# Shaping a minibinder against a bacterial YdhG-like protein

A tryptophan on one of the target's helices is the landmark of this binding site, which it shares with several tyrosines, lysines and arginines. The target is a bacterial YdhG-like domain-containing protein, and the binder is a 68-residue minibinder that meets it with two helices and a loop. All structures and binding effects described here are computed, and none is measured.

Target sequence: MKIDAASPNEYISQLPEDRKTVISKLRQIILDNIPNGFEETMSYGMIGYVIPHSTYPAGYHCDSKLPLPFLNLASQKNYIAIYHSGIYADKGLHDWFVEEFIKETGKKPDMGKSCIRFKDLNKIPYELIKSLVGKISPQEWIRMYESRGSRS

Starting binder, the first running best: ETPEQLFKKKLIYFAEHQFEYKAIREGVPKEKAEEVLISILHELLKDNDINVTYEEAAEIYRKHKASQ

Backbone model:
């Protein structure tokens, strides 16, 4: 769902009340648990967590004016979405998340083509998400990002 | 560029970001890369109220690549 917002607070203010509650809770979990050095912003029409140019001056290779992206949080039309670059970049982290999700919920996570999806707002595994968002530091993400060209 | 064209361009960049890591993790062969990337872009476009077919998303992507 496209939401025109200049800040995370403005983004959240435009959501239905049930979506406000869930996104606000997820945002606070991310703010409290994401390793130091990620910066909260608005990016790609979503709440974003990036490595700022002050830390990584090269920025994003597709457009160096953009900071290096890592995680995005969105209220989409039919689900809450978490776009976590790390679980797509690291098989071990991906497999850990899937295994823990199954242990907690009895089901595989709904992972779309590029994100984790939550359709049932009452079945979000907040403690698992807390663990996930704490797993990768900015320096680890930069290392993973920079090794992308050696994988062709 | 219009604001709408710029937003679509940013969504292509985001799709490329997500695709790059998915391709490594899943071992996507080069001959399938464009198809997988377009499928990610198609999902992002639809999530952002840009209701297009897969074929229309493919055209958006291919026009972007041709302009680079």

## Variant 1: Tyr21Val

Tyr21Val, on the binder's first helix, outperforms the starting design in silico. The tyrosine lies against the target's Tyr88, Ala89 and Trp141, and valine keeps these partners while adding Ser85. A compact hydrophobic side chain probably fits here more easily than a long ring. This variant becomes the running best.

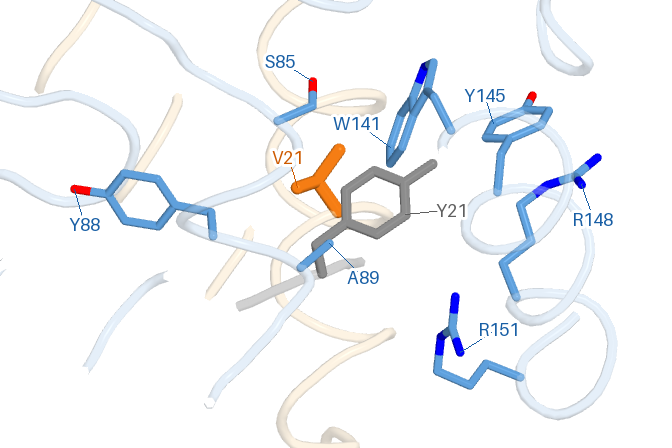
Tyr21Val, with the old side chain in gray, the new one in orange, and target residues including Ser85, Tyr88, Ala89 and Trp141 in blue. Throughout, dashed lines are the polar contacts of just the one model drawn; only those that persist from model to model count as bonds in the text.

## Variant 2: Phe14Leu and Arg25His

With Phe14Leu and Arg25His, both on the first helix, computed binding goes down sharply. Phe14 nestles among the target's Tyr44, Met46, Asn72 and Tyr83, whereas leucine reaches only Tyr44. His25 hydrogen-bonds to the backbone of target Lys91 but gives up the arginine's contacts with Asp90 and His94. Either mutation could contribute to the loss.

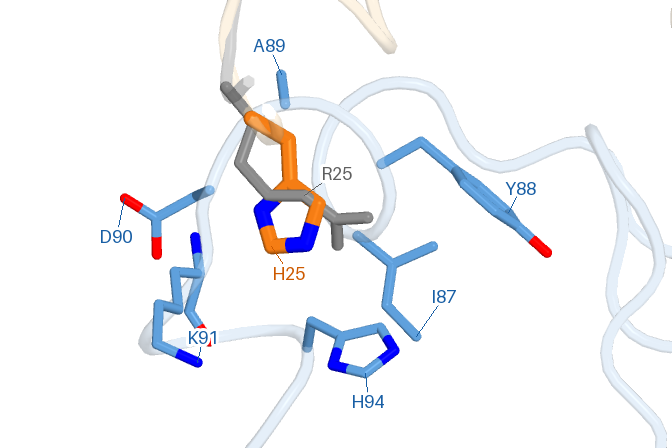
Arg25His beside target Ala89, Asp90, Lys91 and His94.

## Variant 3: Phe14His and Asp47Glu

Pairing Phe14His with Asp47Glu is predicted to be strongly deleterious. Asp47, on the second helix, rests against target Gln76 and hydrogen-bonds to Tyr79, while its backbone bonds to that of Met1. Neither new residue holds a consistent contact, so both helices lose a foothold, and the cost cannot be divided between them.

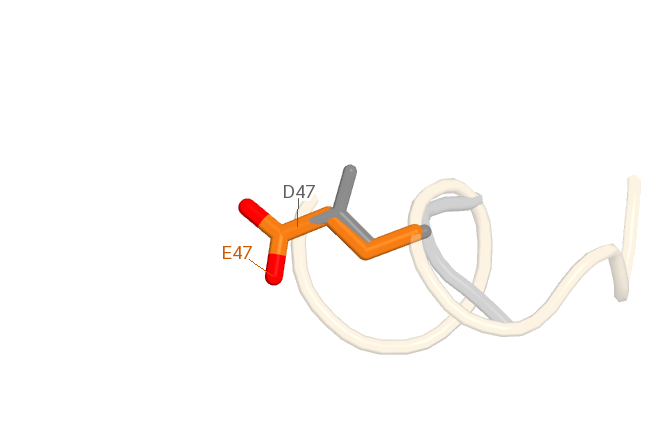
Asp47Glu, with the old binder laid onto the new pose and no target residue near enough to draw.

## Variant 4: Phe14Val

Phe14Val alone is expected to reduce affinity greatly. The binder can no longer be placed reliably on the target, so there are no new contacts to interpret. Valine is presumably too short to fill the space between target Tyr44 and Tyr83.

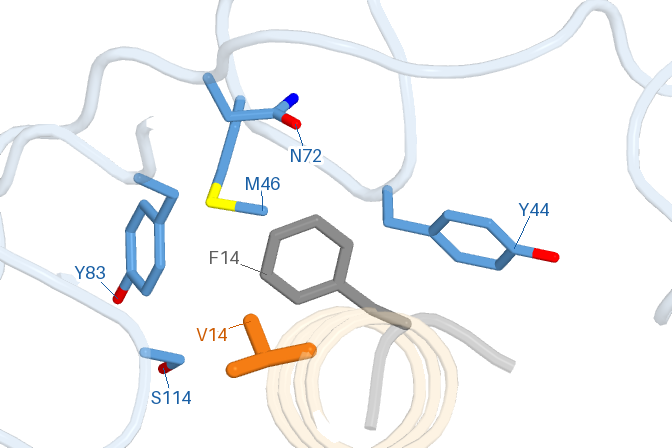
Phe14Val among target Tyr44, Met46, Asn72 and Tyr83.

## Variant 5: Glu20Leu

Glu20Leu, on the first helix, is predicted to be neutral. Glutamate touches target His61 and forms a salt bridge with Arg151, while leucine leans on Tyr145 and Arg148. The new packing may roughly repay the lost charge pair. The running best keeps Glu20.

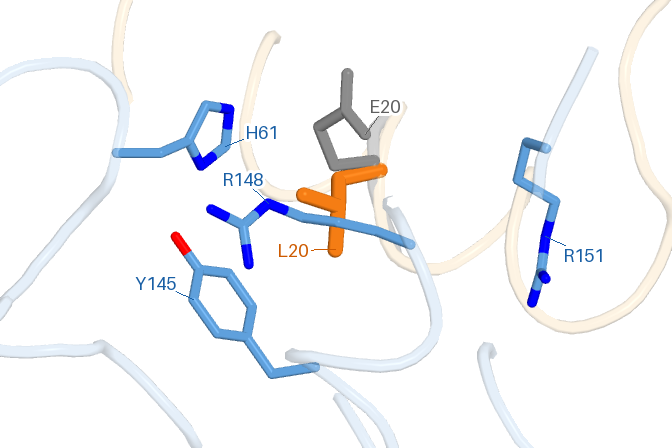
Glu20Leu near target His61, Tyr145, Arg148 and Arg151.

## Variant 6: Glu20Ala and Asp47Leu

The variant carrying Glu20Ala and Asp47Leu underperforms the running best in silico by a wide margin. No dependable binding geometry emerges. Alanine cannot form a salt bridge with target Arg151, and a leucine side chain cannot hydrogen-bond to Tyr79, but this variant alone does not show which matters.

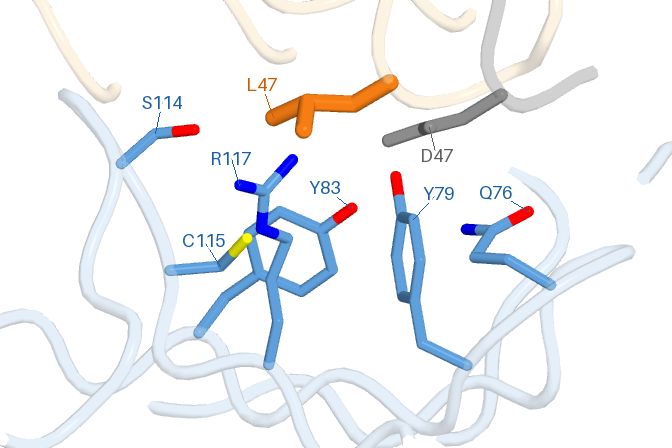
Asp47Leu near target Gln76, Tyr79, Tyr83 and Arg117.

## Variant 7: Phe7Trp and Lys22Leu

Phe7Trp and Lys22Leu, both on the first helix, leave computed binding about level. The larger ring keeps target Lys2 and adds Gly45, while Leu22 loses the lysine's hydrogen bond to the backbone of target Lys113. The effects may cancel, or both may be small. Neither mutation is kept.

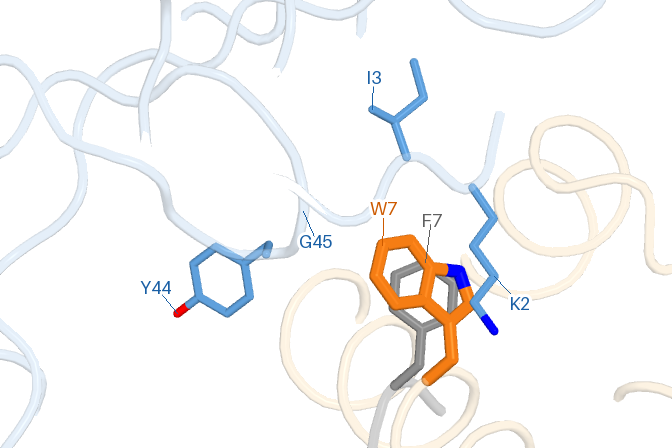
Phe7Trp beside target Lys2, Ile3, Tyr44 and Gly45.

## Variant 8: Arg25Tyr

Arg25Tyr is computed to be unfavorable. Arginine stretches along the target's Ala89, Asp90, Lys91 and His94, but tyrosine retains only Ala89 and Asp90. A long, flexible side chain seems to follow this surface better than a rigid ring.

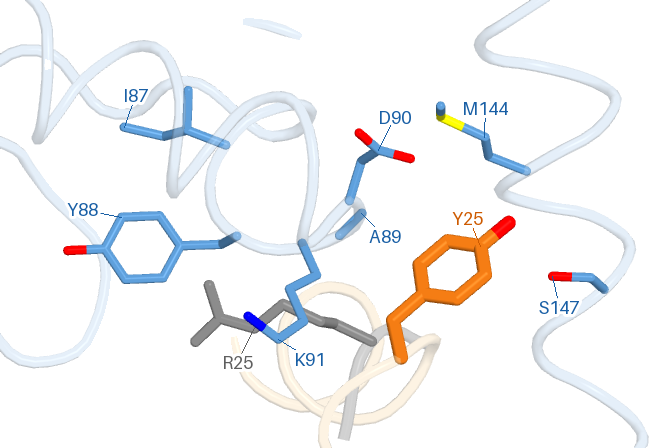
Arg25Tyr alongside target Tyr88, Ala89, Asp90 and Lys91.

## Variant 9: Asp49Trp

Asp49Trp, in the loop after the second helix, sends computed binding steeply down. In the running best, the aspartate forms a salt bridge with target Lys77. With tryptophan the binder's placement becomes uncertain, and either the added bulk or the missing charge could be responsible.

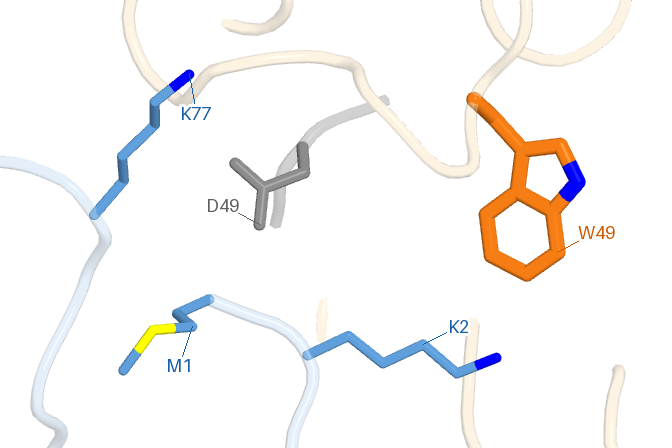
Asp49Trp laid onto the earlier design's pose, near target Met1, Lys2 and Lys77.

## Variant 10: Asp49Val

Asp49Val is predicted to be highly deleterious. Again the model finds no trustworthy arrangement of the complex. Because valine is small, bulk alone is an unlikely explanation, which points to the loss of the negative charge facing target Lys77.

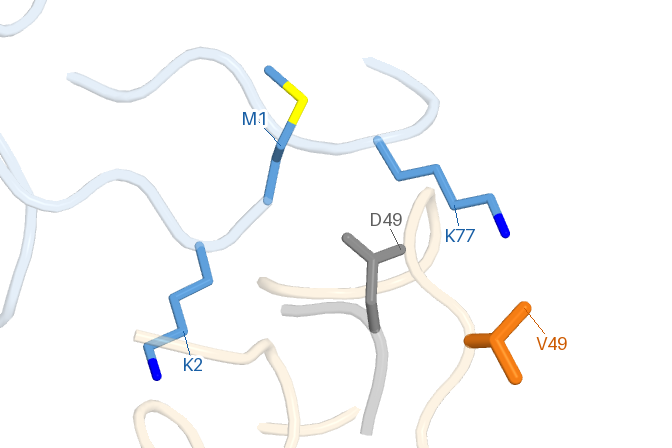
Asp49Val laid onto the earlier design's pose, near target Met1, Lys2 and Lys77.

## Variant 11: Asp47Leu

On its own, Asp47Leu is computed to be very unfavorable. Leucine still touches target Tyr79, but the hydrogen bonds to Tyr79 and Met1 disappear, along with the Gln76 contact. The two side chains branch alike, so the aspartate's polar end appears to be what counts. This mutation could by itself account for the drop in variant 6.

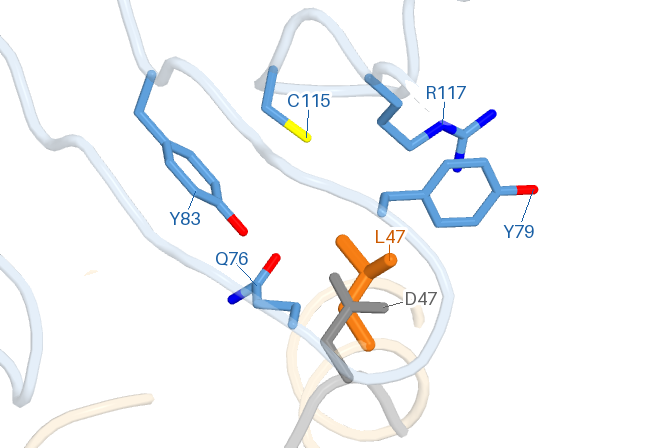
Asp47Leu with target Gln76, Tyr79, Tyr83, Cys115 and Arg117.

## Variant 12: Phe14Gln

Phe14Gln underperforms severely in silico. Glutamine keeps target Tyr44 but loses Met46, Asn72 and Tyr83. Taken with valine, and less directly with leucine and histidine, this suggests that the pocket needs a broad, nonpolar ring.

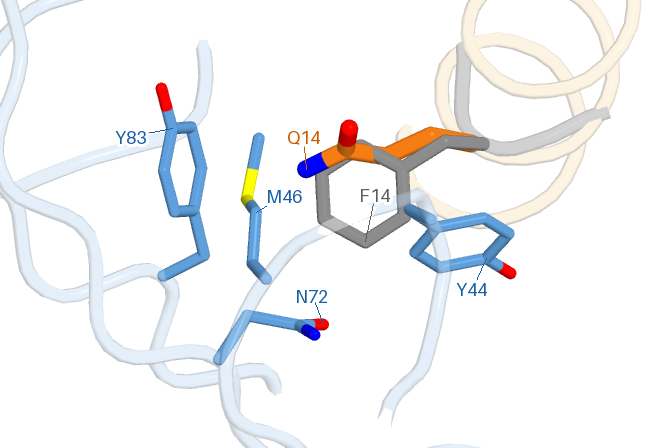
Phe14Gln among target Tyr44, Met46, Asn72 and Tyr83.

## Variant 13: Val21Ile

Val21Ile is expected to reduce affinity. Isoleucine meets the same target residues as valine, so the local contacts do not explain the result. Its extra carbon may nudge the binder, since the distant salt bridge from Asp49 to target Lys77 is lost. A size limit would also fit valine's advantage over tyrosine.

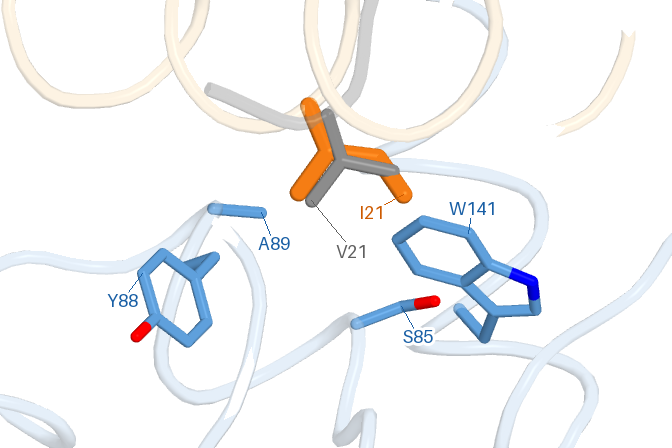
Val21Ile against target Ser85, Tyr88, Ala89 and Trp141.

## Variant 14: Phe7Glu and Ile24Lys

When Phe7Glu and Ile24Lys add charges to the first helix, computed binding goes down. Glu7 gains a salt bridge with target Lys2. Lys24 hydrogen-bonds to target Ser147 but gives up the isoleucine's packing against Ala89 and Trp141. The new polar bonds may not make up for the lost hydrophobic contact, although neither mutation is tested alone.

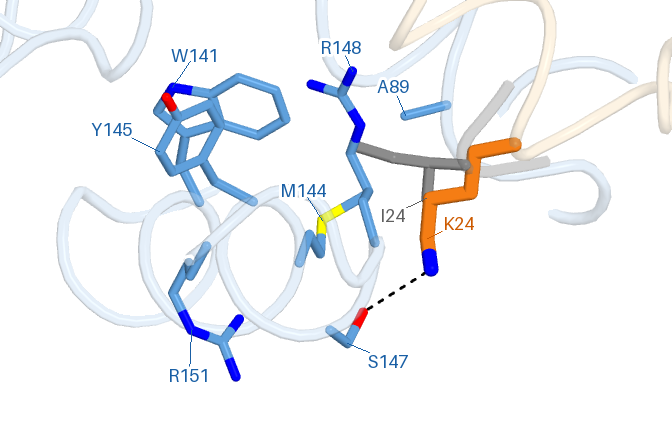
Ile24Lys near target Ala89, Trp141, Ser147 and Arg148.

## Variant 15: Lys10Glu and Glu20Met

Together, Lys10Glu and Glu20Met are predicted to be beneficial. Position 10, on the first helix, only grazes the target around Tyr44 with either residue. Met20 trades the salt bridge with target Arg151 for packing against Tyr145 and Arg148. Leucine reached those same partners without a gain, so the benefit could come from methionine's flexibility, the charge reversal at position 10, or both. Both mutations join the running best.

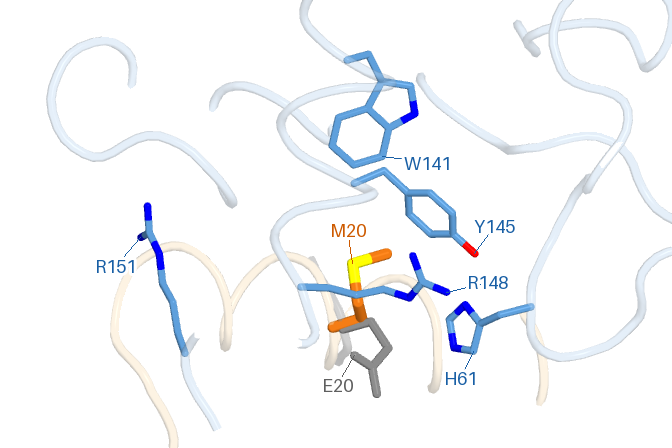
Glu20Met near target His61, Trp141, Tyr145, Arg148 and Arg151.

## Variant 16: His17Phe

His17Phe, in the first helix, is expected to enhance affinity. Phenylalanine preserves the backbone hydrogen bond to target Tyr60 and the packing against Tyr60, Pro69 and Trp141, while giving up histidine's hydrogen bond to Ser85. These largely nonpolar surroundings probably suit a nonpolar ring well enough to outweigh that bond. Phe17 is carried forward.

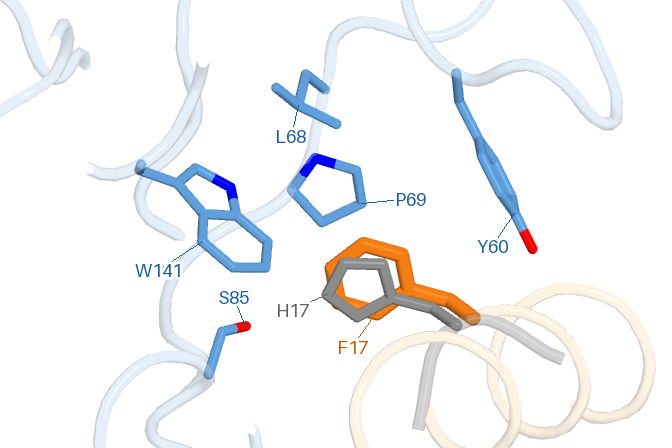
His17Phe among target Tyr60, Leu68, Pro69, Ser85 and Trp141.

## Variant 17: Glu10Gln and Asp49Arg

Glu10Gln with Asp49Arg is computed to be strongly unfavorable. Gln10 hydrogen-bonds to the backbone of target Tyr44, but Arg49 finds no lasting partner. The binder shifts, and its Phe14, Phe17 and Val21 each lose some contact. Repulsion between Arg49 and target Lys77 would fit the earlier results at this position, though a role for Gln10 cannot be excluded.

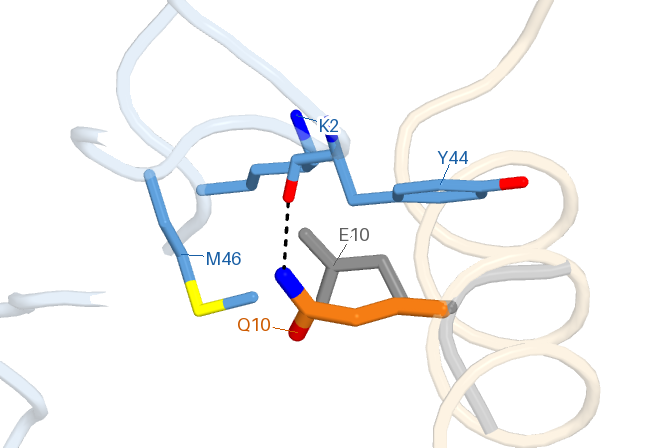
Glu10Gln near target Lys2, Tyr44 and Met46, with the old binder laid onto the new pose.

## Variant 18: Ile24Met and Asn48Gln

Ile24Met and Asn48Gln together roughly match the running best in silico. Met24 keeps the isoleucine's partners and adds target Met144, while Gln48, at the end of the second helix, hydrogen-bonds to target Gln76. The extra contacts bring no evident gain, perhaps because longer side chains cost more to immobilize. Neither mutation is retained.

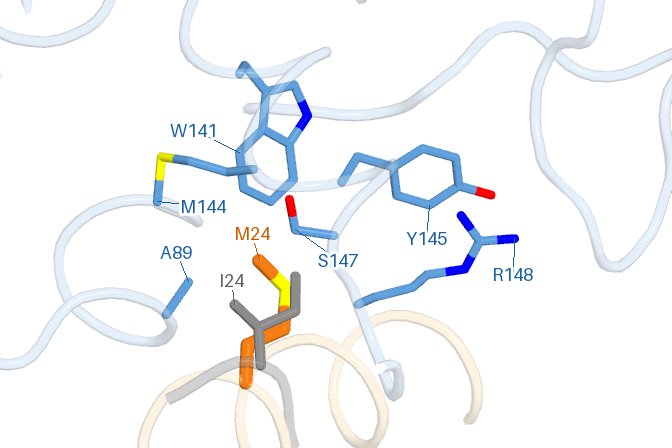
Ile24Met beside target Ala89, Trp141, Met144 and Arg148.

## Variant 19: Asn51Asp

The loop mutation Asn51Asp is predicted to be neutral. Asparagine only brushes target Lys77, and aspartate forms no persistent contact despite its complementary charge. The position seems too peripheral to use that lysine, and Asn51 stays.

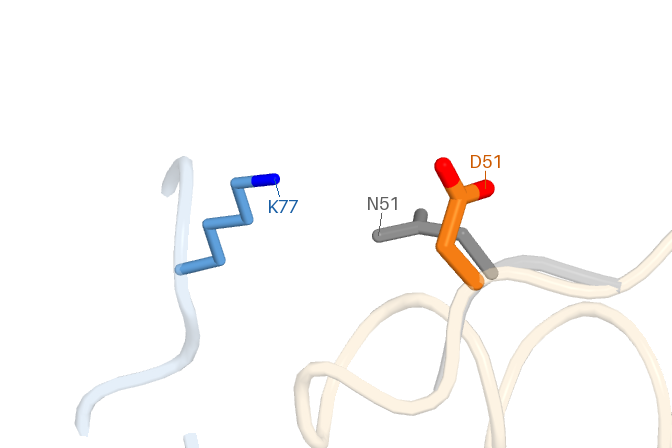
Asn51Asp near target Lys77.

## The final design

The overall best is variant 16, which carries Lys10Glu, His17Phe, Glu20Met and Tyr21Val and far outperforms the starting design in silico. Its interface is predicted with confidence.

Final sequence: ETPEQLFKKELIYFAEFQFMVKAIREGVPKEKAEEVLISILHELLKDNDINVTYEEAAEIYRKHKASQ

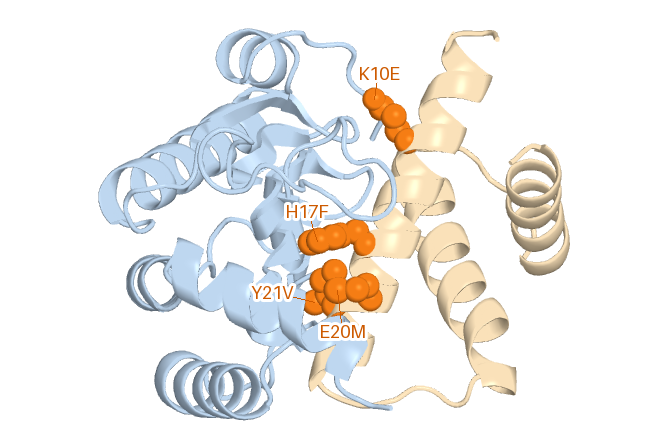
The whole final complex, with the target in pale blue, the binder in pale orange, and side chains that differ from the start as orange spheres.

## What this target wants from a binder

The predictions favor a first helix with a carefully sized hydrophobic face. Phe14 fills the pocket around target Tyr44 and Tyr83, while the binder's Phe17, small Val21 and nonpolar Ile24 gather around target Trp141. Met20 and Glu10 are favored as a pair, and position 25 does better with arginine than with tyrosine.

On the second helix and loop, the predictions favor aspartates: Asp47 to hydrogen-bond with target Tyr79, and Asp49 to pair with target Lys77. The binder's Glu43 also forms a salt bridge with target Arg117, though no variant tests it.

The predictions argue most strongly against a smaller or polar residue at binder position 14 and against replacing Asp47 or Asp49. They also disfavor extra bulk at position 21 and, less certainly, a charge at position 24.